The target is a HutD/Ves family protein from Micrococcaceae.

Target sequence: MPGSNSSGSTTGAVRSVLYASLLPPVHWKNGGGITREIALAPQGAGYADFDWRLSLADIVESGPFSSLPGVDRHFLMGTKGSLKMIIDGRPRQLALGSRAVFAGEADVAVEVIQGPTRNLNLMTRREVCGGSIEMLQIRAPFLVGAGRGPVAVVVLAGTVELKDGTTLEPFHVLIPGPDEEPVLGHDALVAAVRVWRKPPA

Starting antibody Fv, numbered sequentially along each chain: VH: EVQLQESGPGLVKPSETLSLTCTVSGDSISDYFWNWIRQPPGRALEWMGYILRSGNTRYSLSLRSRITISRDTSKNQYSLRLSSVTAADTAMYYCALTDWDTFAMDYWGQGTTVTVSS VL: DIVLTQSPSSLSASVGDRVTITCRASESLSYNGKNYLHWFQQKPGKAPKLLIYLASNLQSGVPSRFSGSGSGTDFTLTISSLQPEDFATYYCQQNFYGLYTFGQGTKLEIK

Folding the sequences together gives this model.
Amino acid sequence: MPGSNSSGSTTGAVRSVLYASLLPPVHWKNGGGITREIALAPQGAGYADFDWRLSLADIVESGPFSSLPGVDRHFLMGTKGSLKMIIDGRPRQLALGSRAVFAGEADVAVEVIQGPTRNLNLMTRREVCGGSIEMLQIRAPFLVGAGRGPVAVVVLAGTVELKDGTTLEPFHVLIPGPDEEPVLGHDALVAAVRVWRKPPA
Amino acid sequence: EVQLQESGPGLVKPSETLSLTCTVSGDSISDYFWNWIRQPPGRALEWMGYILRSGNTRYSLSLRSRITISRDTSKNQYSLRLSSVTAADTAMYYCALTDWDTFAMDYWGQGTTVTVSS
Amino acid sequence: DIVLTQSPSSLSASVGDRVTITCRASESLSYNGKNYLHWFQQKPGKAPKLLIYLASNLQSGVPSRFSGSGSGTDFTLTISSLQPEDFATYYCQQNFYGLYTFGQGTKLEIK
């Protein structure tokens, strides 16, 4: 969790670990899936005033995505399976590790070919920040923290080991702290989630 | 300050199991990779494997069918077992710790010689 | 396994000389802005001593005449002004992928 608060700042965030599958689910109105919020900034923000928001979405049935004006969406398919995503009438096939970036205003629907699937969704408020989700194999110790690098690391396959012996399993999430910290992979595939501030327009 | 000491038999018969223990003193060893390295006489250093705080191990590909590294957290010790030894396993054996921050082996034991001979 | 090849296998030099030793990796050791290559000094009958970690960082207590450089597949250890205590065997070592290997060593002898 970021360490800032507006009423009398306590310095220093600490690293945290989340099991995303245990986070409170929010069922979609259309019944086609559930969403679990992993992280957002600023803390306590809603849909109208987040700068960015990371969520895990279970897509069970075909259906449309909600429109989110002023937001860019960064989608990564995090499990095996097959989806067909249609963005403004243009179809794309998605598999594990496939990415899609689209405007929140875009007309987007998904067809589940082989599901259900678990998917990461990073939303960034277009005027405030950009972001990315990249899938990578951890080949050597992967450095996180120090006020730069990913805002979250999500395990997709294999395991990740922290210095204190903590082991992260698929869909565990590391929220890095302010200090640089290595993570070691054991046949590990992760999603590295990055966010950056944009200069004022 | 961390100090390491290898111990075990200096002579092992062919086809038997080589068994060594590394005793670590000083600070907690939970923040390190716990390695075994060997060096045959006049030859280069050879990394054998490590064990982590979690109990996870990694072994060199050439030895992985014959090697086991284990730890005894109650005694600040970790052990090497190498089965089915031959004369080619005659070497100086070192324990060493890899630092999680530098990923380098910055603490080494003094080494112990093991000879494989009938 | 990633193979490390050191050059030269041995060399003779005099006190005060500048010495360079190279290490070539069979594949890149660069990952996330770091190069997973380390340098060790070993004197006869002694355990190896760490000199340089992550290609270019001088280990605490090591004299500043030692330096490391390089990236990717090509790395160099430099001793800027050789001292009598520097005659030893030098090893490069990598731990990319978490599987460690050593170079074959470079023996540095007094001329």

All structures and effects on binding described here are a model's computed best guesses, and none has been measured.

The first mutant is L:Tyr97Asp, and predicted affinity goes up. (L: and H: mark the antibody's light and heavy chains; residues without a prefix are the target's.) In the starting design, this CDR-L3 tyrosine lies against Arg139, in a target loop, and the two share a main-chain hydrogen bond. The aspartate gives up that bond but stays against the arginine and forms a salt bridge with it. The surroundings adjust too: L:Glu27 also pairs with Arg139, and L:Phe96 gains a main-chain hydrogen bond to Ala140, while L:Tyr31 lets go of Gln137 and Arg139, and H:Arg58 loses its bond to His186. The likely lesson is that Arg139 is better met by negative charge than by an aromatic ring at this position. This mutant becomes the template, the design on which further substitutions are made.

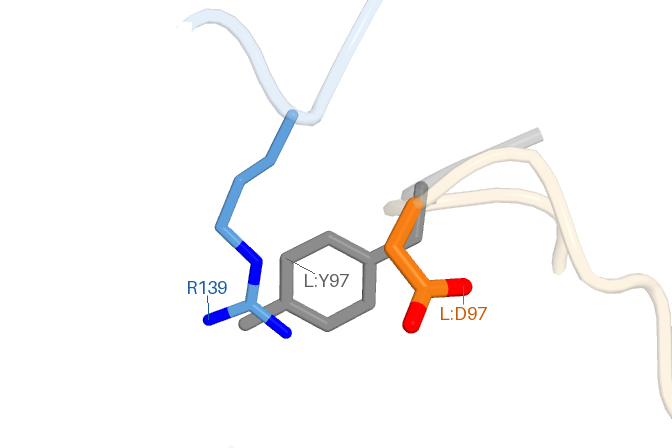
L:Tyr97Asp beside Arg139, with the old side chain in gray, the new one in orange and the target in blue. These views use one predicted model apiece and draw its polar contacts as dashes; only those that persist from model to model count as bonds in the text.

Should the binder also carry L:Tyr31Gln, its affinity for the target is predicted to rise. The tyrosine, in CDR-L1, rests on Ala140 and Phe142. Glutamine gives up Phe142, stays on Ala140 and hydrogen-bonds to the backbone of Ala140 and Pro141. Alanine and proline have no polar side chains, so the main chain is all they offer a polar partner, and a flexible amide seems well suited to reaching it. The gain comes even though the salt bridge from H:Asp101 to Lys163 drops out. The glutamine joins the template.

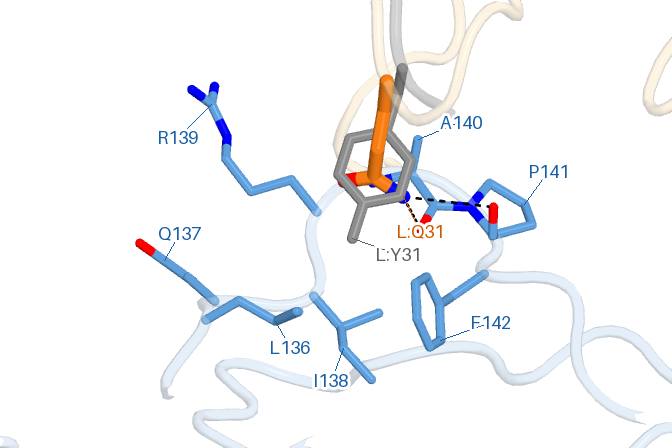
L:Tyr31Gln along the target segment from Leu136 to Phe142.

With H:Arg58Leu, predicted binding worsens. The arginine reaches from CDR-H2 to hydrogen-bond with the backbone of Gly185, in a target strand. Leucine is shorter, has no side-chain donor and makes no lasting contact with the target. The H:Asp101 salt bridge to Lys163 returns but evidently does not compensate, so the template keeps its arginine.

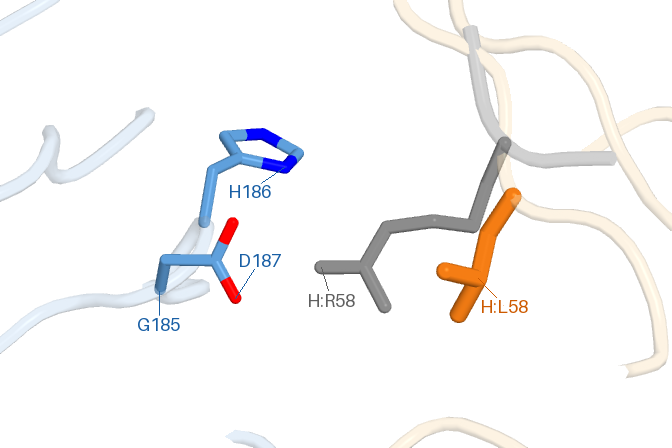
H:Arg58Leu opposite Gly185, His186 and Asp187.

For mutant L:Phe96Tyr, the affinity prediction is flat. The CDR-L3 phenylalanine sits against Arg139 and Ala140, with its main chain bonded to that of Ala140, and tyrosine reproduces all of this. The added hydroxyl appears to be accommodated without finding a partner, and the phenylalanine stays.

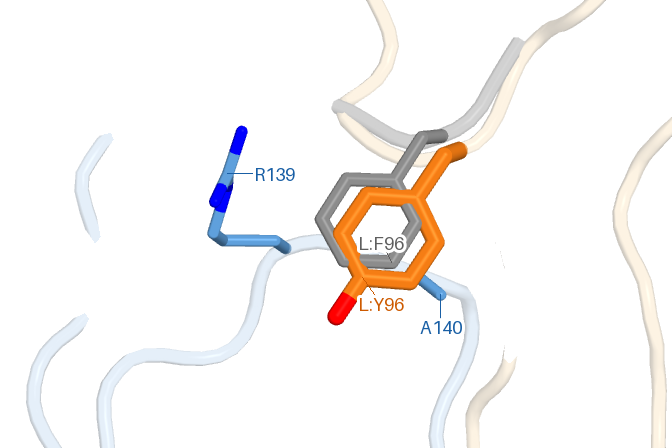
L:Phe96Tyr against Arg139 and Ala140.

If the binder carries H:Phe103Trp, its affinity is expected to fall. This CDR-H3 phenylalanine touches both Pro141 and Pro182, the kind of ring-on-proline contact that aromatic residues make well. Tryptophan keeps both and extends to Leu184, but L:Gln31 loses its hydrogen bond to the Pro141 backbone. Perhaps the larger ring nudges that loop away from the light chain, at a cost the added nonpolar contact cannot repay. The template is unchanged.

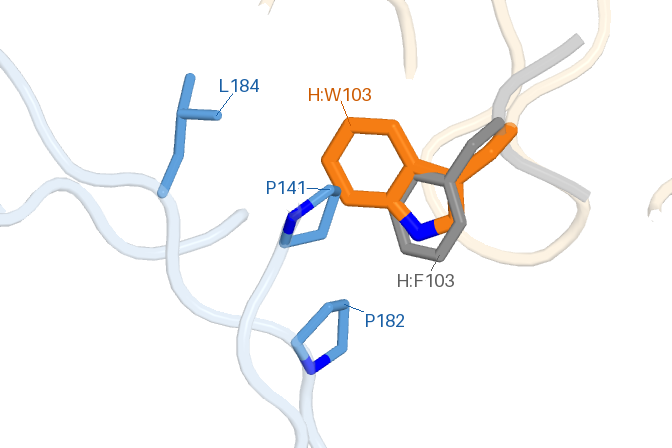
H:Phe103Trp among Pro141, Pro182 and Leu184.

Next comes L:Phe96Met, and modelled binding weakens. Methionine preserves the main-chain bond to Ala140 and the contact with Arg139, but no longer packs against Ala140. Nearby, L:Gln31 trades its backbone bond at Pro141 for one at Arg139, and H:Phe103 picks up Leu143. Since tyrosine was tolerated here, the inference is that a flat ring covers this loop better than a flexible hydrophobic chain does. The substitution is dropped.

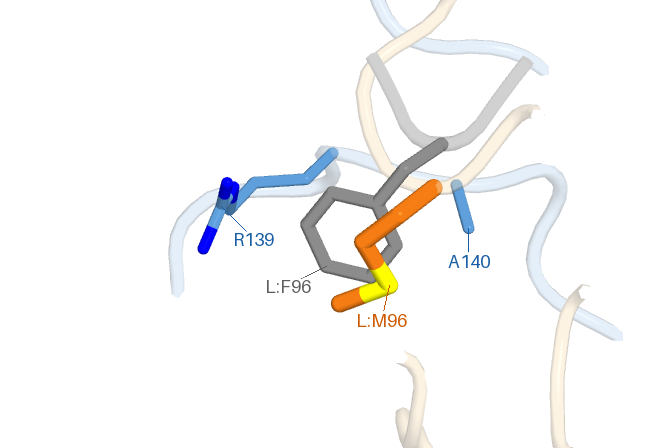
L:Phe96Met beside Arg139 and Ala140.

Mutant H:Trp100Ile sends predicted affinity sharply down. In the template, this CDR-H3 tryptophan spreads across Leu162, Lys163, Pro182 and Leu184, a largely nonpolar patch built from separate stretches of the target chain. With isoleucine, the model cannot place the antibody on the target with any confidence, so there are no new contacts to interpret. Presumably a small branched side chain cannot span the surface that the indole covers, which would make the tryptophan an anchor for the whole arrangement. It stays.

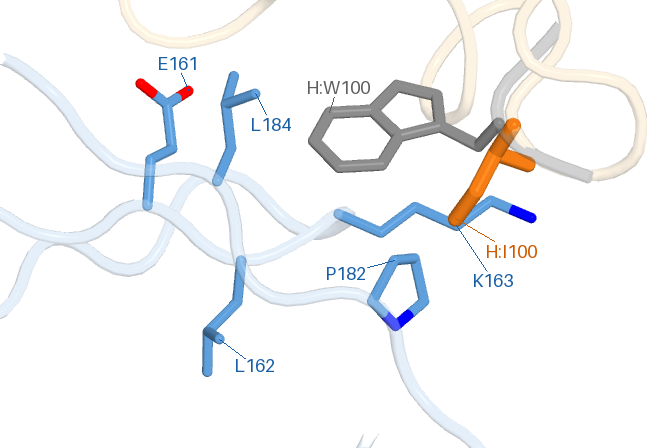
H:Trp100Ile, overlaid on the template's pose, with Glu161, Leu162, Lys163, Pro182 and Leu184.

Should the binder carry L:Asn32Gln, its affinity is expected to rise. The CDR-L1 asparagine touches only Phe142. Glutamine keeps that contact, adds packing against Leu143 and hydrogen-bonds to the Leu143 backbone. The chemistry is the same amide, so the extra methylene probably supplies the reach needed to get to this strand. In the heavy chain, H:Asn56 gains a hydrogen bond to His186 and H:Asp101 pairs again with Lys163, and either may contribute. This mutant is the new template.

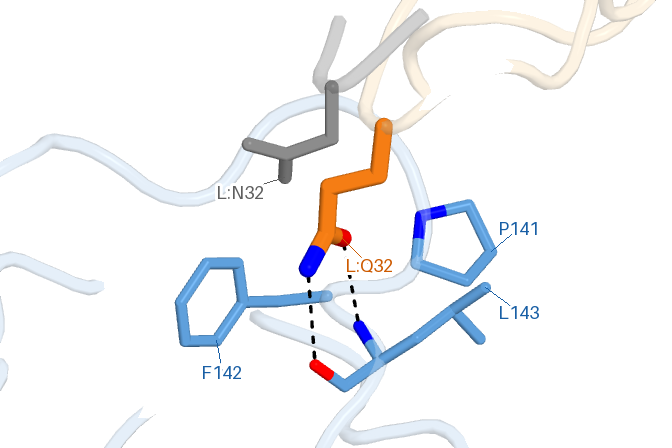
L:Asn32Gln alongside Pro141, Phe142 and Leu143.

With L:Phe96Lys, predicted binding worsens a great deal. Where the ring lay firmly on Arg139 and Ala140, lysine only grazes those residues and Pro141, and the main-chain bond to Ala140 is gone. So are the L:Glu27 salt bridge to Arg139, the H:Phe103 contact with Pro182 and the H:Asn56 bond to His186. Lysine both removes the ring and puts a positive charge beside the target's arginine, which plausibly explains why the disruption spreads so far. The template retains phenylalanine.

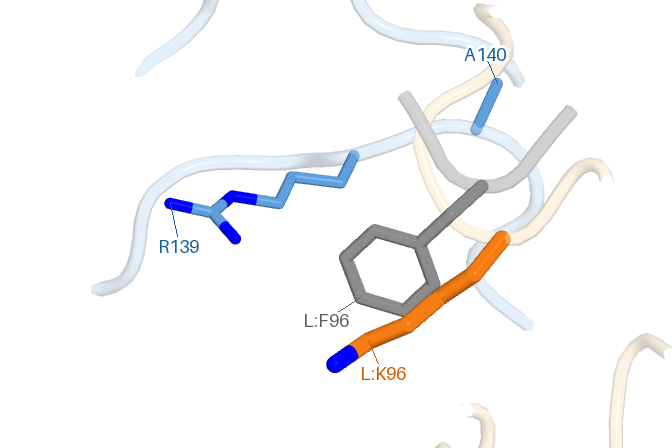
L:Phe96Lys near Arg139 and Ala140.

Mutant L:Gly98Ser leaves computed affinity about level. This CDR-L3 glycine only brushes Arg139, and serine does little more, with marginal contact to Arg139 and His186. A salt bridge appears between H:Arg58 and Asp187, without an evident benefit. The position seems to have room for a small side chain but little use for one, and the serine is not carried forward.

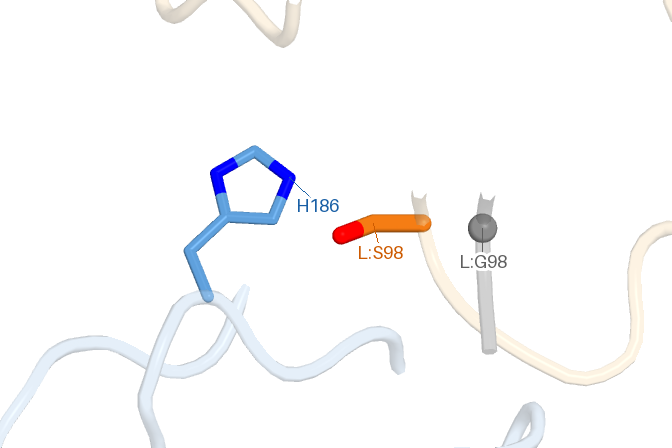
L:Gly98Ser near His186.

Should the binder carry H:Leu52Pro, its affinity is predicted to fall. Both leucine and proline lie against Glu161, so the informative changes are in the rest of CDR-H2. H:Asn56 loses its hydrogen bonds to Glu161 and His186 and turns to Thr167, while H:Ser54 settles against Glu161 and Gly165. Proline restricts the backbone and lacks an amide hydrogen, so it may reshape the loop enough to pull the asparagine off its better partners. The leucine remains.

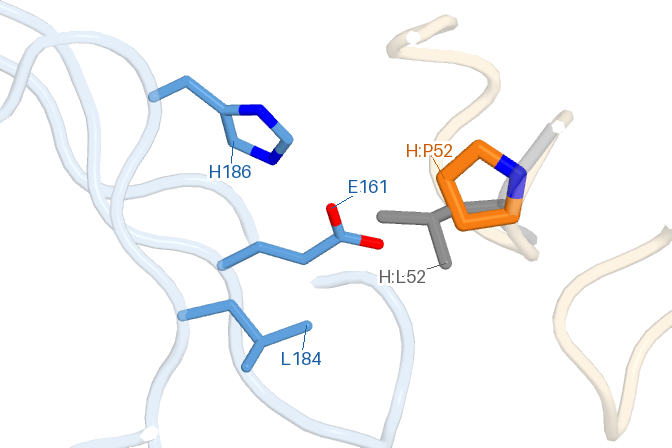
H:Leu52Pro with Glu161, Leu184 and His186.

In the case of L:Tyr36Phe, predicted binding holds. The CDR-L1 tyrosine rests on Ala140 and Pro141 and hydrogen-bonds to the Pro141 backbone. Phenylalanine keeps the packing and loses the bond, which suggests that the ring does most of the work. Not every modelled hydrogen bond is worth much, since a hydroxyl must give up water to form one. With nothing gained, the template keeps tyrosine.

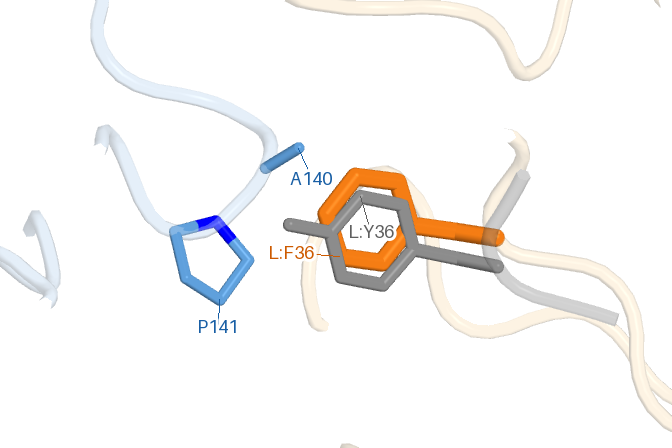
L:Tyr36Phe against Ala140 and Pro141.

For mutant H:Tyr50Leu, predicted affinity is essentially unchanged. Neither side chain at this CDR-H2 position makes a persistent contact with the target. The neighbours shift, with H:Leu52 now touching Leu184 and H:Ser54 lying against Glu161, but these additions appear to count for little. The substitution is not kept.

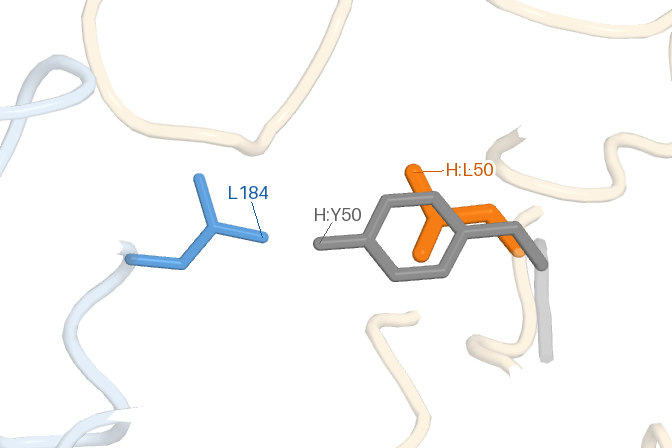
H:Tyr50Leu in the vicinity of Leu184.

If the binder carries L:Phe96Ile, its affinity is expected to drop. Like methionine, isoleucine keeps the Arg139 contact and the main-chain bond to Ala140 but fails to pack against Ala140. L:Gln31 also loses its bond to the Ala140 backbone, H:Trp100 comes off Leu162, and H:Asn56 releases His186. Of the replacements tried here, only tyrosine matches phenylalanine in the predictions, so the aromatic shape seems to matter beyond hydrophobicity alone. Phenylalanine stays in the template.

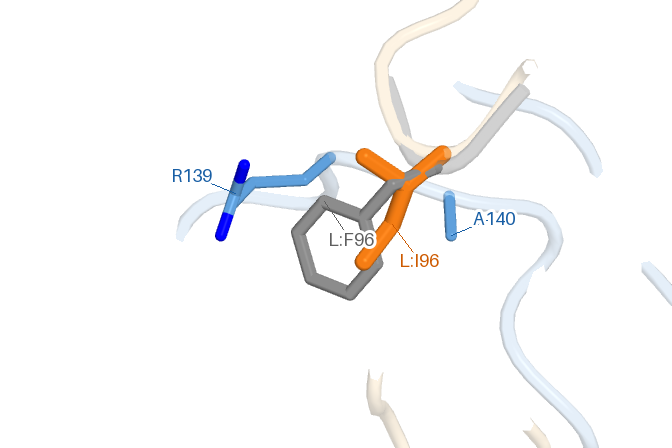
L:Phe96Ile beside Arg139 and Ala140.

With the charge reversal H:Asp101Arg, modelled binding holds steady. The CDR-H3 aspartate forms a salt bridge with Lys163, whereas arginine has no stable contact with the target. H:Asp31, in CDR-H1, takes over the pairing with Lys163, which may be why the loss costs so little. Other contacts are exchanged: H:Tyr50 replaces H:Asn56 as the partner of His186, H:Leu52 reaches Leu184, and L:Gln31 loses its bond to Ala140. The template keeps aspartate.

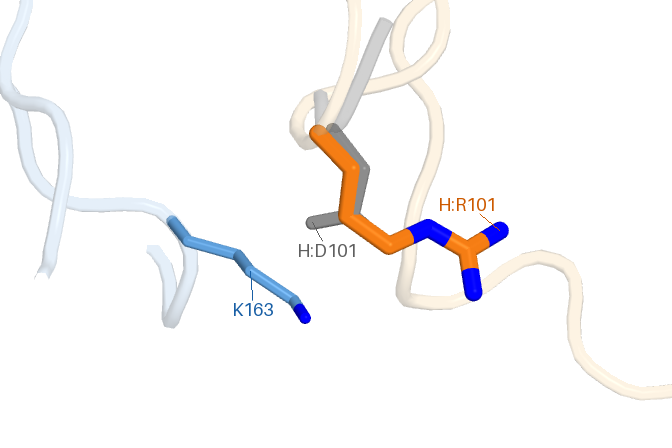
H:Asp101Arg near Lys163.

The best design overall is therefore the template carrying L:Tyr97Asp, L:Tyr31Gln and L:Asn32Gln, with the heavy chain unaltered. It is predicted to bind far better than the starting antibody, and its interface is modelled with confidence.

Final design: VH: EVQLQESGPGLVKPSETLSLTCTVSGDSISDYFWNWIRQPPGRALEWMGYILRSGNTRYSLSLRSRITISRDTSKNQYSLRLSSVTAADTAMYYCALTDWDTFAMDYWGQGTTVTVSS VL: DIVLTQSPSSLSASVGDRVTITCRASESLSQQGKNYLHWFQQKPGKAPKLLIYLASNLQSGVPSRFSGSGSGTDFTLTISSLQPEDFATYYCQQNFDGLYTFGQGTKLEIK

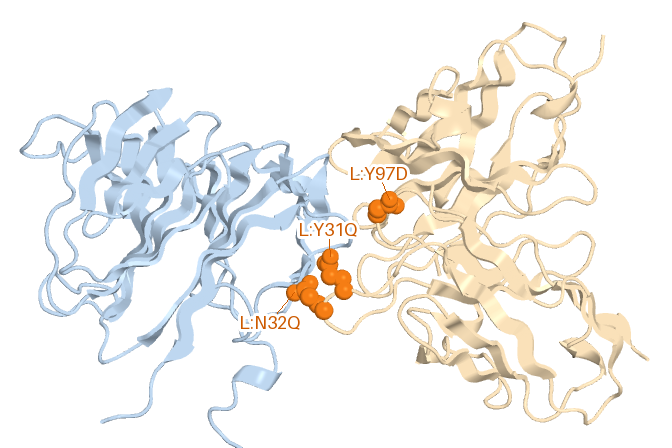
The final complex, with the target in pale blue, the antibody in pale orange and the side chains that differ from the start as orange spheres.

What the predictions favor for this target is aromatic cover over its nonpolar patches, combined with polar groups matched to the segment from Arg139 to Leu143. The patch around Leu162, Pro182 and Leu184 calls for a broad ring, supplied by H:Trp100. Pro141 and Pro182 suit phenylalanine at H:103, and Arg139 and Ala140 suit phenylalanine or tyrosine at L:96. Either of those rings also serves at L:36. Arg139 favors acidic partners, with L:Asp97 joined by L:Glu27, and the backbone of Ala140, Pro141 and Leu143 favors glutamines at L:31 and L:32. In CDR-H2, the models prefer to keep H:Arg58 reaching the Gly185 backbone and H:Asn56 facing Glu161 and His186.

The changes to avoid, on the same predictions, are shrinking H:Trp100 to isoleucine, enlarging H:Phe103, shortening H:Arg58 to leucine, putting proline at H:52, and taking the ring from L:96, above all in exchange for a positive charge beside Arg139. Positions H:50, H:101 and L:98 tolerate the substitutions tried but show no predicted gain from them.